# Shaping a minibinder against a Streptomyces SMI1/KNR4 family protein

The binder covers a surface where strands bearing hydrophobic side chains meet acidic loops and exposed backbone groups. This surface belongs to the target, an SMI1/KNR4 family protein from Streptomyces, and the binder is a helical protein of 70 residues. All complexes here are computed models, so the outcomes are predictions rather than measurements.

Target sequence: MSWDVHVARLPEGIASIDDLPDDYQSPPIRSLGYVRETIRRVMPDVDLSNPPWGILNGPTWSIELLVGRDDPVGSLLLEVRGSGDDVMEPIFLLAEAFGCEVYDTAQGAFLAGRQDTDGWRLFQRSRDWAANQF

Starting binder: MPFLIYYLFGPKKGRAALKVLKLYVEKRYKSGKISDEDYEAIKDIYENVDKNDEEASKKAVKEIIEIVEK

The predicted pose of the binder on its target:
């Protein structure tokens, strides 16, 4: 079970997924090589040895980065596990490096910044509640 | 595990849930996390559902999640 976050360019003025066409495709970010090199720079401890995805392990969390094989890269999907608000820092450093927005798929909402931890914390509580049901 | 999240935190409309799920599935497929066979089955469900029919859209979401989680 993971907290799933898209990192993608979005049209200006979009506040909700409902404003997007049913067949929406994000504008390309950059070439595959550029994207992988930027990930290494932003996340020096990342393991990219398994294209088309990578792993960054933190003290209490992990991020699986789904980059894909497309060139150029259209978006990134981050599958976040564990706990701790400090995971927000690498996520937003990456989004800022690409000029992208951060979309929380569980909330159906764009995150405003690193301090916007409500969705991540709600996911953690819901996961923990589900694990304790039996 | 996307099923629980969609019912607790995700969009309440079936059409919006299909958009989110489509973006999720496409990225996982392009990242080698979904087989070609499963991706084609998911595309077929998505392309054939009447997205203006709320109950059909919710059923399609469930069918796609069952493929993803198998």
């Amino acid at each position: 079970m993971s907290w799933d976050v898209h990192v993608a360019r979005l049209p200006e003025g979009i506040a909700s997924i409902d404003d997007l066409p049913d067949d929406y495709q994000s504008p390309p970010i950059r070439s595959l090589g550029y994207v992988r090199e930027t990930i290494r720079r932003v996340m020096p401890d990342v393991d990219l040895s398994n294209p088309p995805w990578g792993i960054l392990n933190g003290p209490t969390w992990s991020i699986e980065l789904l980059v894909g094989r497309d060139d150029p890269v259209g978006s990134l999907l981050l599958e976040v596990r564990g706990s701790g608000d400090d995971v927000m820092e690498p996520i937003f450093l990456l989004a800022e490096a690409f000029g992208c927005e951060v979309y929380d798929t569980a909330q159906g909402a764009f995150l405003a910044g690193r301090q916007d931890t409500d969705g991540w914390r709600l996911f953690q509580r819901s996961r923990d509640w589900a694990a304790n049901q039996f | 595990m996307p099923f629980l999240i969609y019912y607790l935190f995700g969009p309440k409309k079936g059409r919006a849930a299909l958009k989110v799920l489509k973006l999720y599935v496409e990225k996982r497929y392009k990242s080698g996390k979904i087989s070609d066979e499963d991706y084609e089955a998911i595309k077929d469900i998505y392309e054939n559902v009447d997205k203006n029919d709320e109950e059909a859209s919710k059923k399609a979401v469930k069918e796609i999640i069952e493929i993803v989680e198998k």

Each trial alters the working design, meaning the best binder so far, and is compared with it. Substitutions are always in the binder, and target residues are identified as such.

## Trial 1

Problem: R15 in helix 2 forms a salt bridge with target D22. Loop residue K33 pairs with target E64 and rests against target W53 and L66. How does R15T with K33W fare?

Solution: The pair ranks worse, with no reliable placement on the target. Losing positive charges beside acidic residues is a plausible cause.

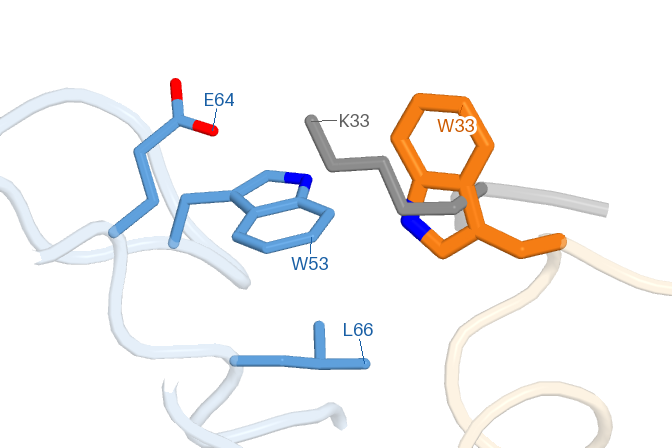
K33W near target W53, E64 and L66, with the old side chain gray, the new one orange and target residues blue. Dashes in these pictures mark polar contacts in a single prediction; the text follows the consensus of the predictions, so the two can differ.

## Trial 2

Problem: K19 in helix 2 hydrogen-bonds to the backbone of target I17, D18 and L20. What does K19P do?

Solution: It is predicted to be strongly deleterious, and the binding geometry becomes uncertain. Proline cannot donate those bonds and probably distorts the helix too.

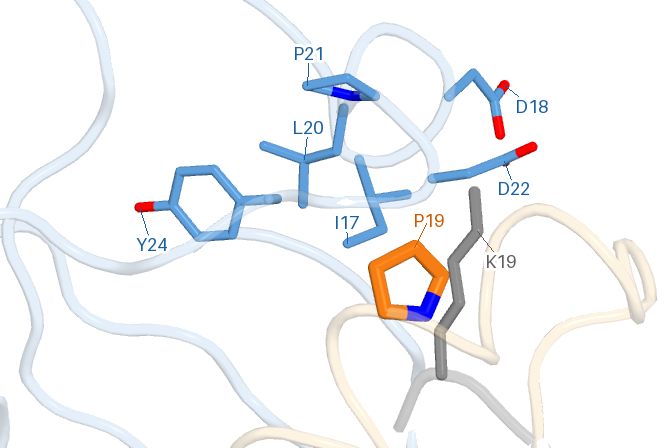
K19P beside target I17, D18 and L20.

## Trial 3

Problem: R15 pairs with target D22, while K19 bonds to the nearby target backbone. What follows from R15I with K19L?

Solution: The variant ranks far worse and has no dependable pose. Hydrocarbon side chains presumably cannot satisfy this polar patch, though neither substitution is tested alone.

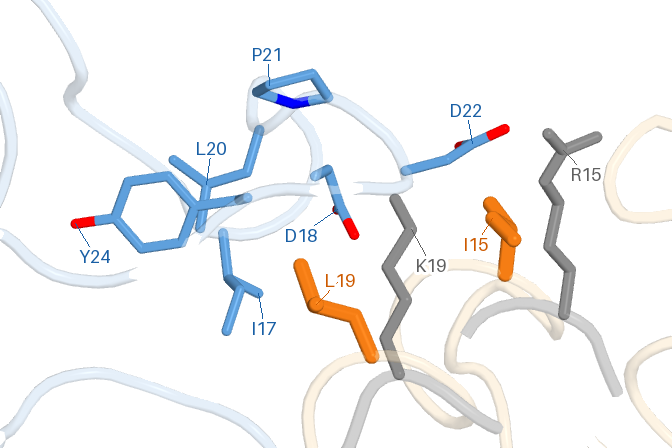
R15I and K19L near target I17, D18, L20 and D22.

## Trial 4

Problem: In helix 2, Y24 lies against target D4 and L77, and R28 contacts target L66 while pairing with target E79. How does Y24F with R28I compare?

Solution: It is computed to be highly unfavorable. The new contacts are uncertain, but losing the tyrosine hydroxyl, the salt bridge or both may be responsible.

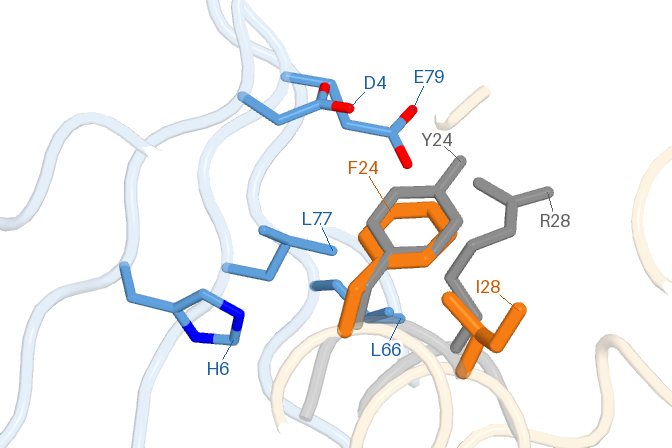
Y24F and R28I among target D4, L66, L77 and E79.

## Trial 5

Problem: The binder's terminal M1 grazes the target's M1, and R28 pairs with target E79. What comes of M1L with R28N?

Solution: Affinity is expected to fall sharply, and no trustworthy pose emerges. Short, neutral asparagine cannot replace the salt bridge, a likely cost, although M1L may contribute.

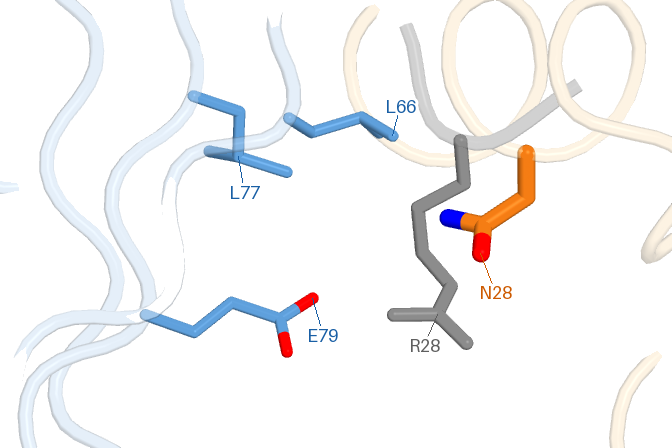
R28N near target L66, L77 and E79.

## Trial 6

Problem: K27 in helix 2 touches target L66, V67 and L77 and bonds to the backbone of target V67 and S75. What is the effect of K27Q?

Solution: It ranks better and enters the working design. Q27 keeps those bonds and adds others to the target's L66 backbone and S75 side chain, while K30 loses a backbone bond to target R69. An amide, which both donates and accepts hydrogen bonds, seems to suit this site.

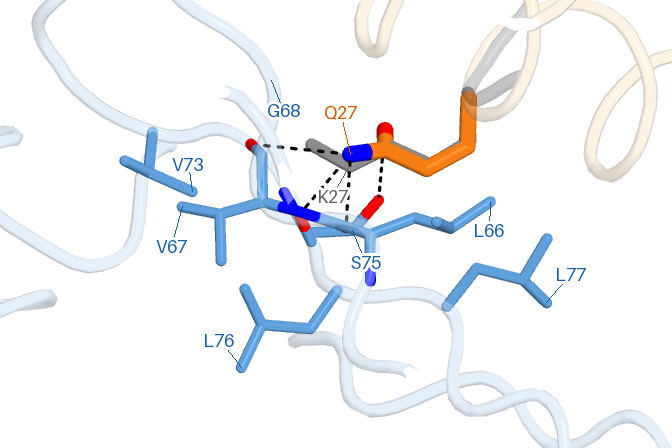
K27Q among target L66, V67, S75 and L77.

## Trial 7

Problem: Y24 meets target D4 and L77, and R28 reaches target L66 and E79. How does Y24H with R28M rank?

Solution: It ranks far worse. H24 keeps the tyrosine's partners, but M28 loses the salt bridge and only brushes target L66 and L77. This again suggests that arginine matters, without isolating it.

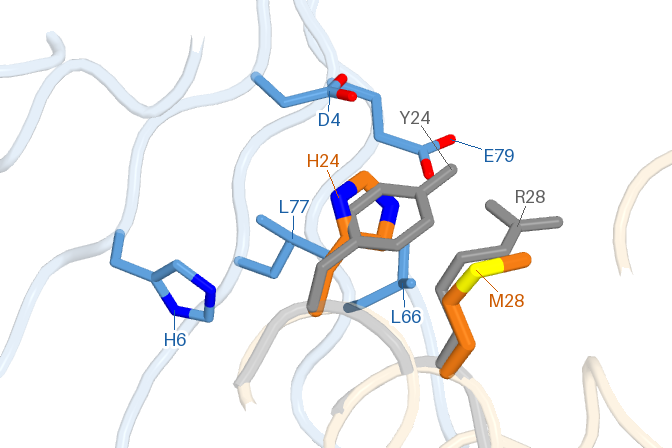
Y24H and R28M near target D4, L66, L77 and E79.

## Trial 8

Problem: L23 in helix 2 lightly contacts target H6, I17 and Y24. What happens with L23V?

Solution: The substitution is computed to be unfavorable. V23 settles against target H6, but K19 loses its bond to the target's D18 backbone. Shorter and less suited to helices, valine may shift how helix 2 sits.

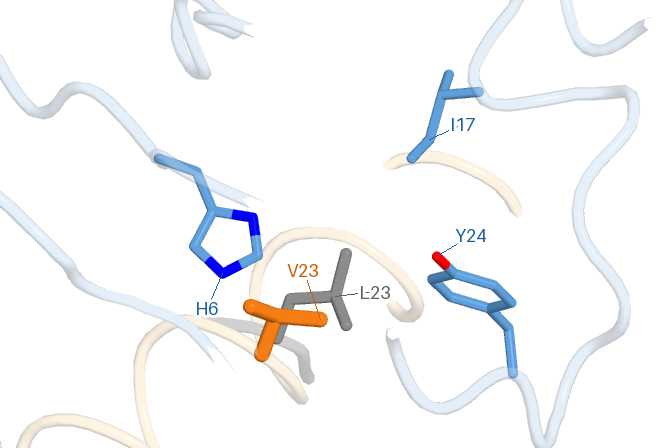
L23V beside target H6, I17 and Y24.

## Trial 9

Problem: E26 in helix 2 skims target Q25, and K33 pairs with target E64. What results from E26K with K33E?

Solution: These charge reversals are predicted to be severely deleterious, leaving the pose unresolved. Repulsion between E33 and target E64 is a reasonable guess, though E26K cannot be excluded.

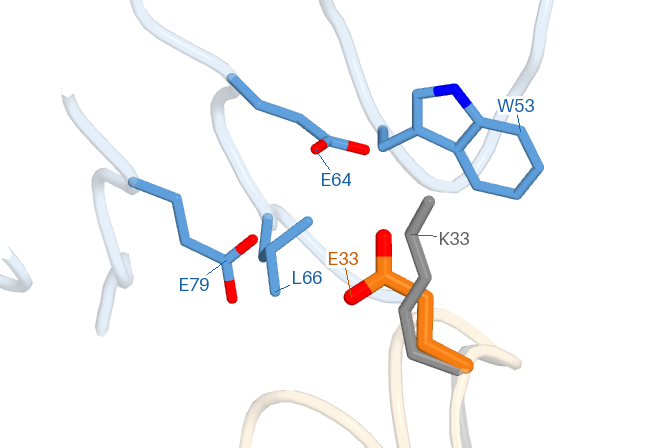
K33E laid onto the earlier design's pose, near target W53, E64, L66 and E79.

## Trial 10

Problem: In helix 2, V20 rests on target I17, Y103 and T105, while K22 just reaches the target loop from D22 to Q25. How does V20T with K22R fare?

Solution: The pair is expected to enhance affinity, and both are carried forward. T20 hydrogen-bonds to target Y103, and R22 to the backbone of target D22 and Y24. Threonine adds a hydroxyl without extra bulk and arginine offers more donors, so either could account for the gain.

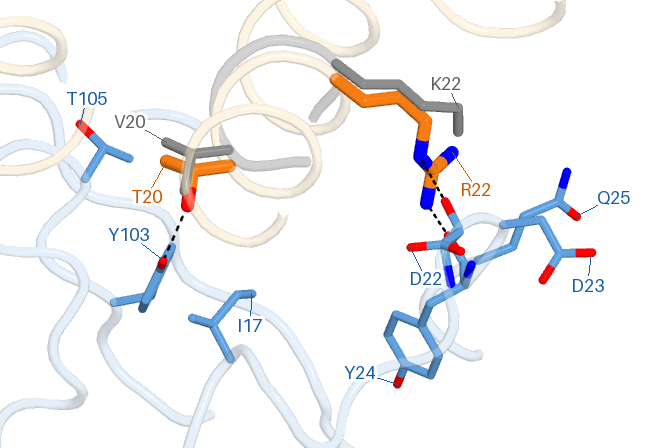
V20T and K22R near target D22, Y24, Y103 and T105.

## Trial 11

Problem: P11 in helix 1 has no persistent target contact. What does P11R change?

Solution: It is predicted to be neutral and is not kept. F3 gains contact with target A106, but R11 finds no lasting partner, which may explain the result.

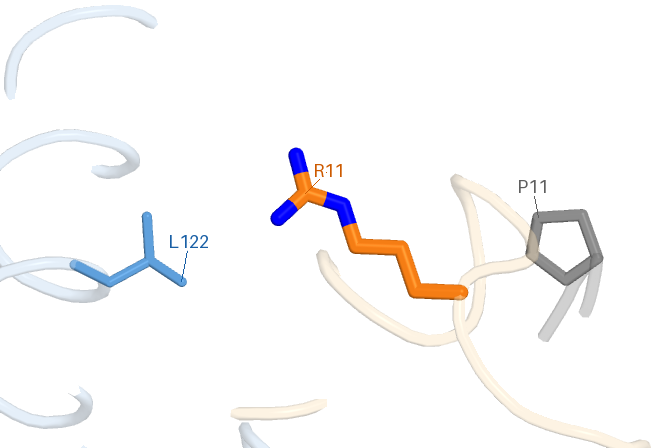
P11R near target L122, with the old binder laid onto the new pose.

## Trial 12

Problem: Loop residue K13 forms a salt bridge with target D18, while P11 remains unengaged. What about P11R with K13R?

Solution: This combination ranks better, and both join the working design. R13 keeps the bridge and R11 stays free. Elsewhere, M1 gains contacts with target M1 and S2, and F9 with target A106. Since P11R alone is neutral, K13R appears to matter, by itself or with R11, perhaps by adjusting the bridge's geometry.

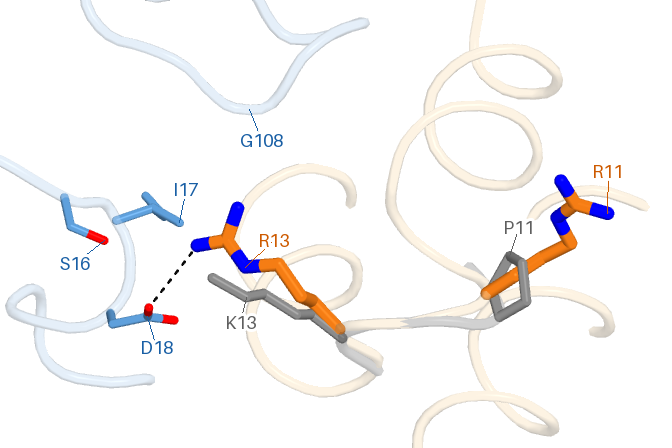
K13R and P11R with target S16, I17, D18 and G108.

## Trial 13

Problem: I5 in helix 1 leans on target T105, and R22 bonds to the backbone of target D22 and Y24. How does I5V with R22Y compare?

Solution: The pair is computed to be strongly unfavorable. Neither new residue holds a target contact, and M1 loses its bonds to target S2 and D4. Valine may be too short, and tyrosine a poor stand-in for arginine's donors.

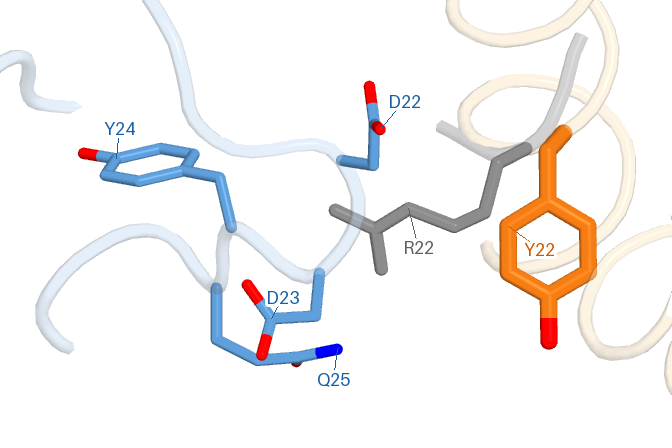
R22Y beside target D22, D23, Y24 and Q25.

## Trial 14

Problem: M1 bonds through its backbone to target S2 and D4, while Y7 in helix 1 lacks a regular partner. What follows from M1Q with Y7Q?

Solution: The variant ranks about the same, so the working design stands. Q1 preserves those bonds, probably because they do not require a particular side chain.

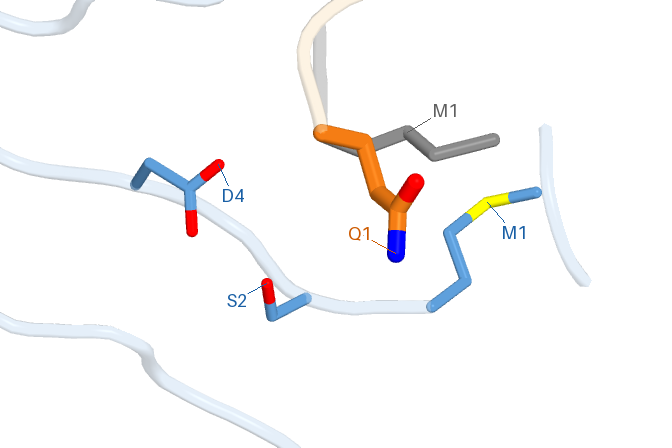
M1Q beside target M1, S2 and D4.

## Trial 15

Problem: Neither Y7 nor loop residue I34 consistently touches the target. What is the effect of Y7Q with I34V?

Solution: The prediction is neutral, and neither is retained. The replacements also stay off the interface, which likely explains the tolerance.

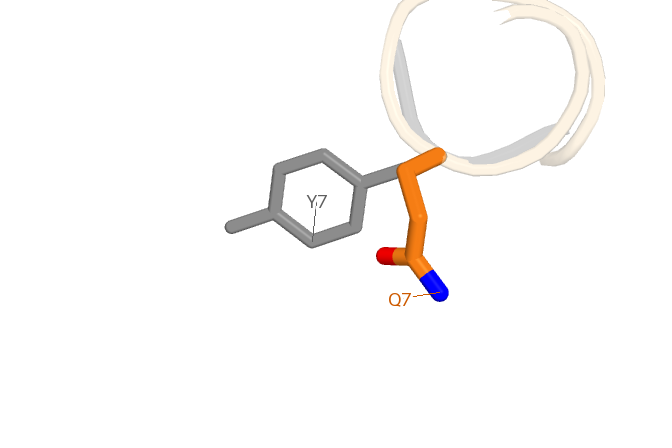
Y7Q, with no target residue close enough to be drawn.

## Trial 16

Problem: Q27 bonds to target L66, V67 and S75, whereas K62 in helix 4 has no stable target contact. How does Q27K with K62E fare?

Solution: It is expected to reduce affinity. K27 gains a salt bridge with target D70 but lacks the bonds to the target's L66 backbone and S75 side chain. Alongside trial 6, this suggests that the amide is worth more here than a charge, although K62E may contribute.

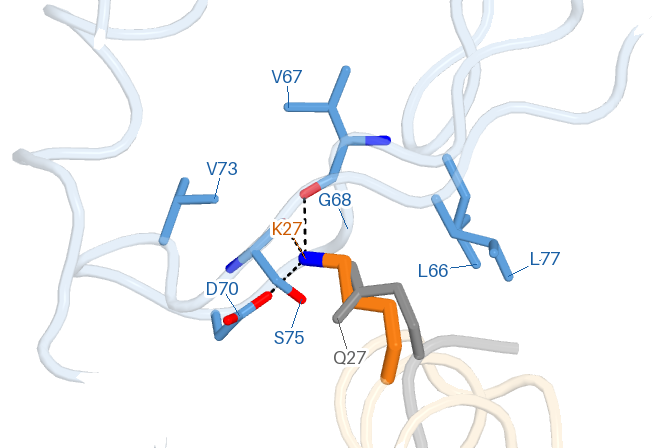
Q27K among target L66, V67, D70 and S75.

## Trial 17

Problem: L23 sits against target H6, and Q27 bonds to target L66, V67 and S75. What comes of L23N with Q27F?

Solution: The result ranks far worse. N23 still meets target H6, and F27 lies against target H6, S75, L76 and L77, but glutamine's hydrogen bonds are gone. Aromatic packing apparently cannot replace them, and asparagine may also weaken the helix.

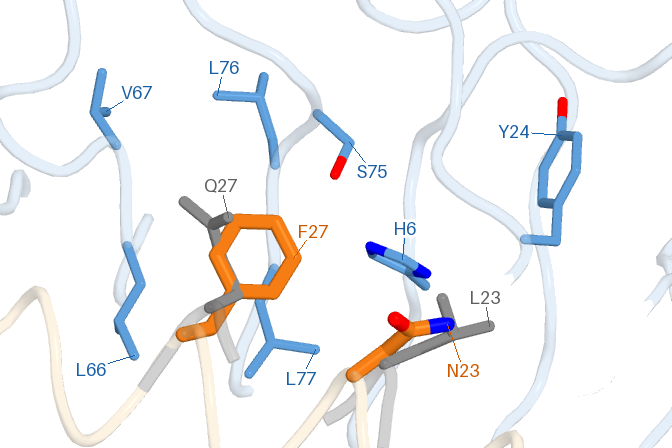
L23N and Q27F near target H6, S75, L76 and L77.

## What the target wants

The best design comes from trial 12. It carries P11R, K13R, V20T, K22R and K27Q, and ranks far better than the start.

Final binder: MPFLIYYLFGRKRGRAALKTLRLYVEQRYKSGKISDEDYEAIKDIYENVDKNDEEASKKAVKEIIEIVEK

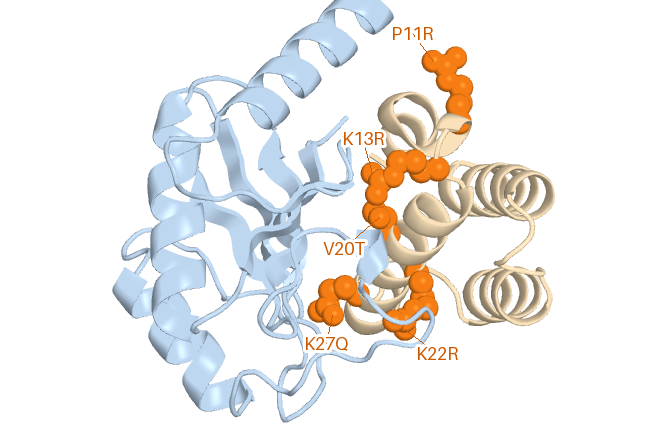
The final complex, with the target pale blue, the binder pale orange and side chains that differ from the start as orange spheres.

The predictions favor an interface built on helix 2, with basic residues in and beside it facing target acids: R13, R15, R28, K30 and K33 pair with target D18, D22, E79, D70 and E64, respectively. They also favor long donors at positions 19 and 22 for the target's backbone, a small hydroxyl at 20 for target Y103, and an amide at 27 near target S75. Packing comes from L23 on target H6, Y24 on target L77, and the hydrophobic L4, I5, L8 and F9 around target T105, A106, L122 and F123.

Positions 7, 11 and 34 appear tolerant, as does the side chain at position 1. Although much of the evidence comes from paired substitutions, the predictions argue against proline at 19, shorter side chains at 23, removing or reversing the positive charges at 28 and 33, and trading hydrogen bonds for hydrophobic bulk.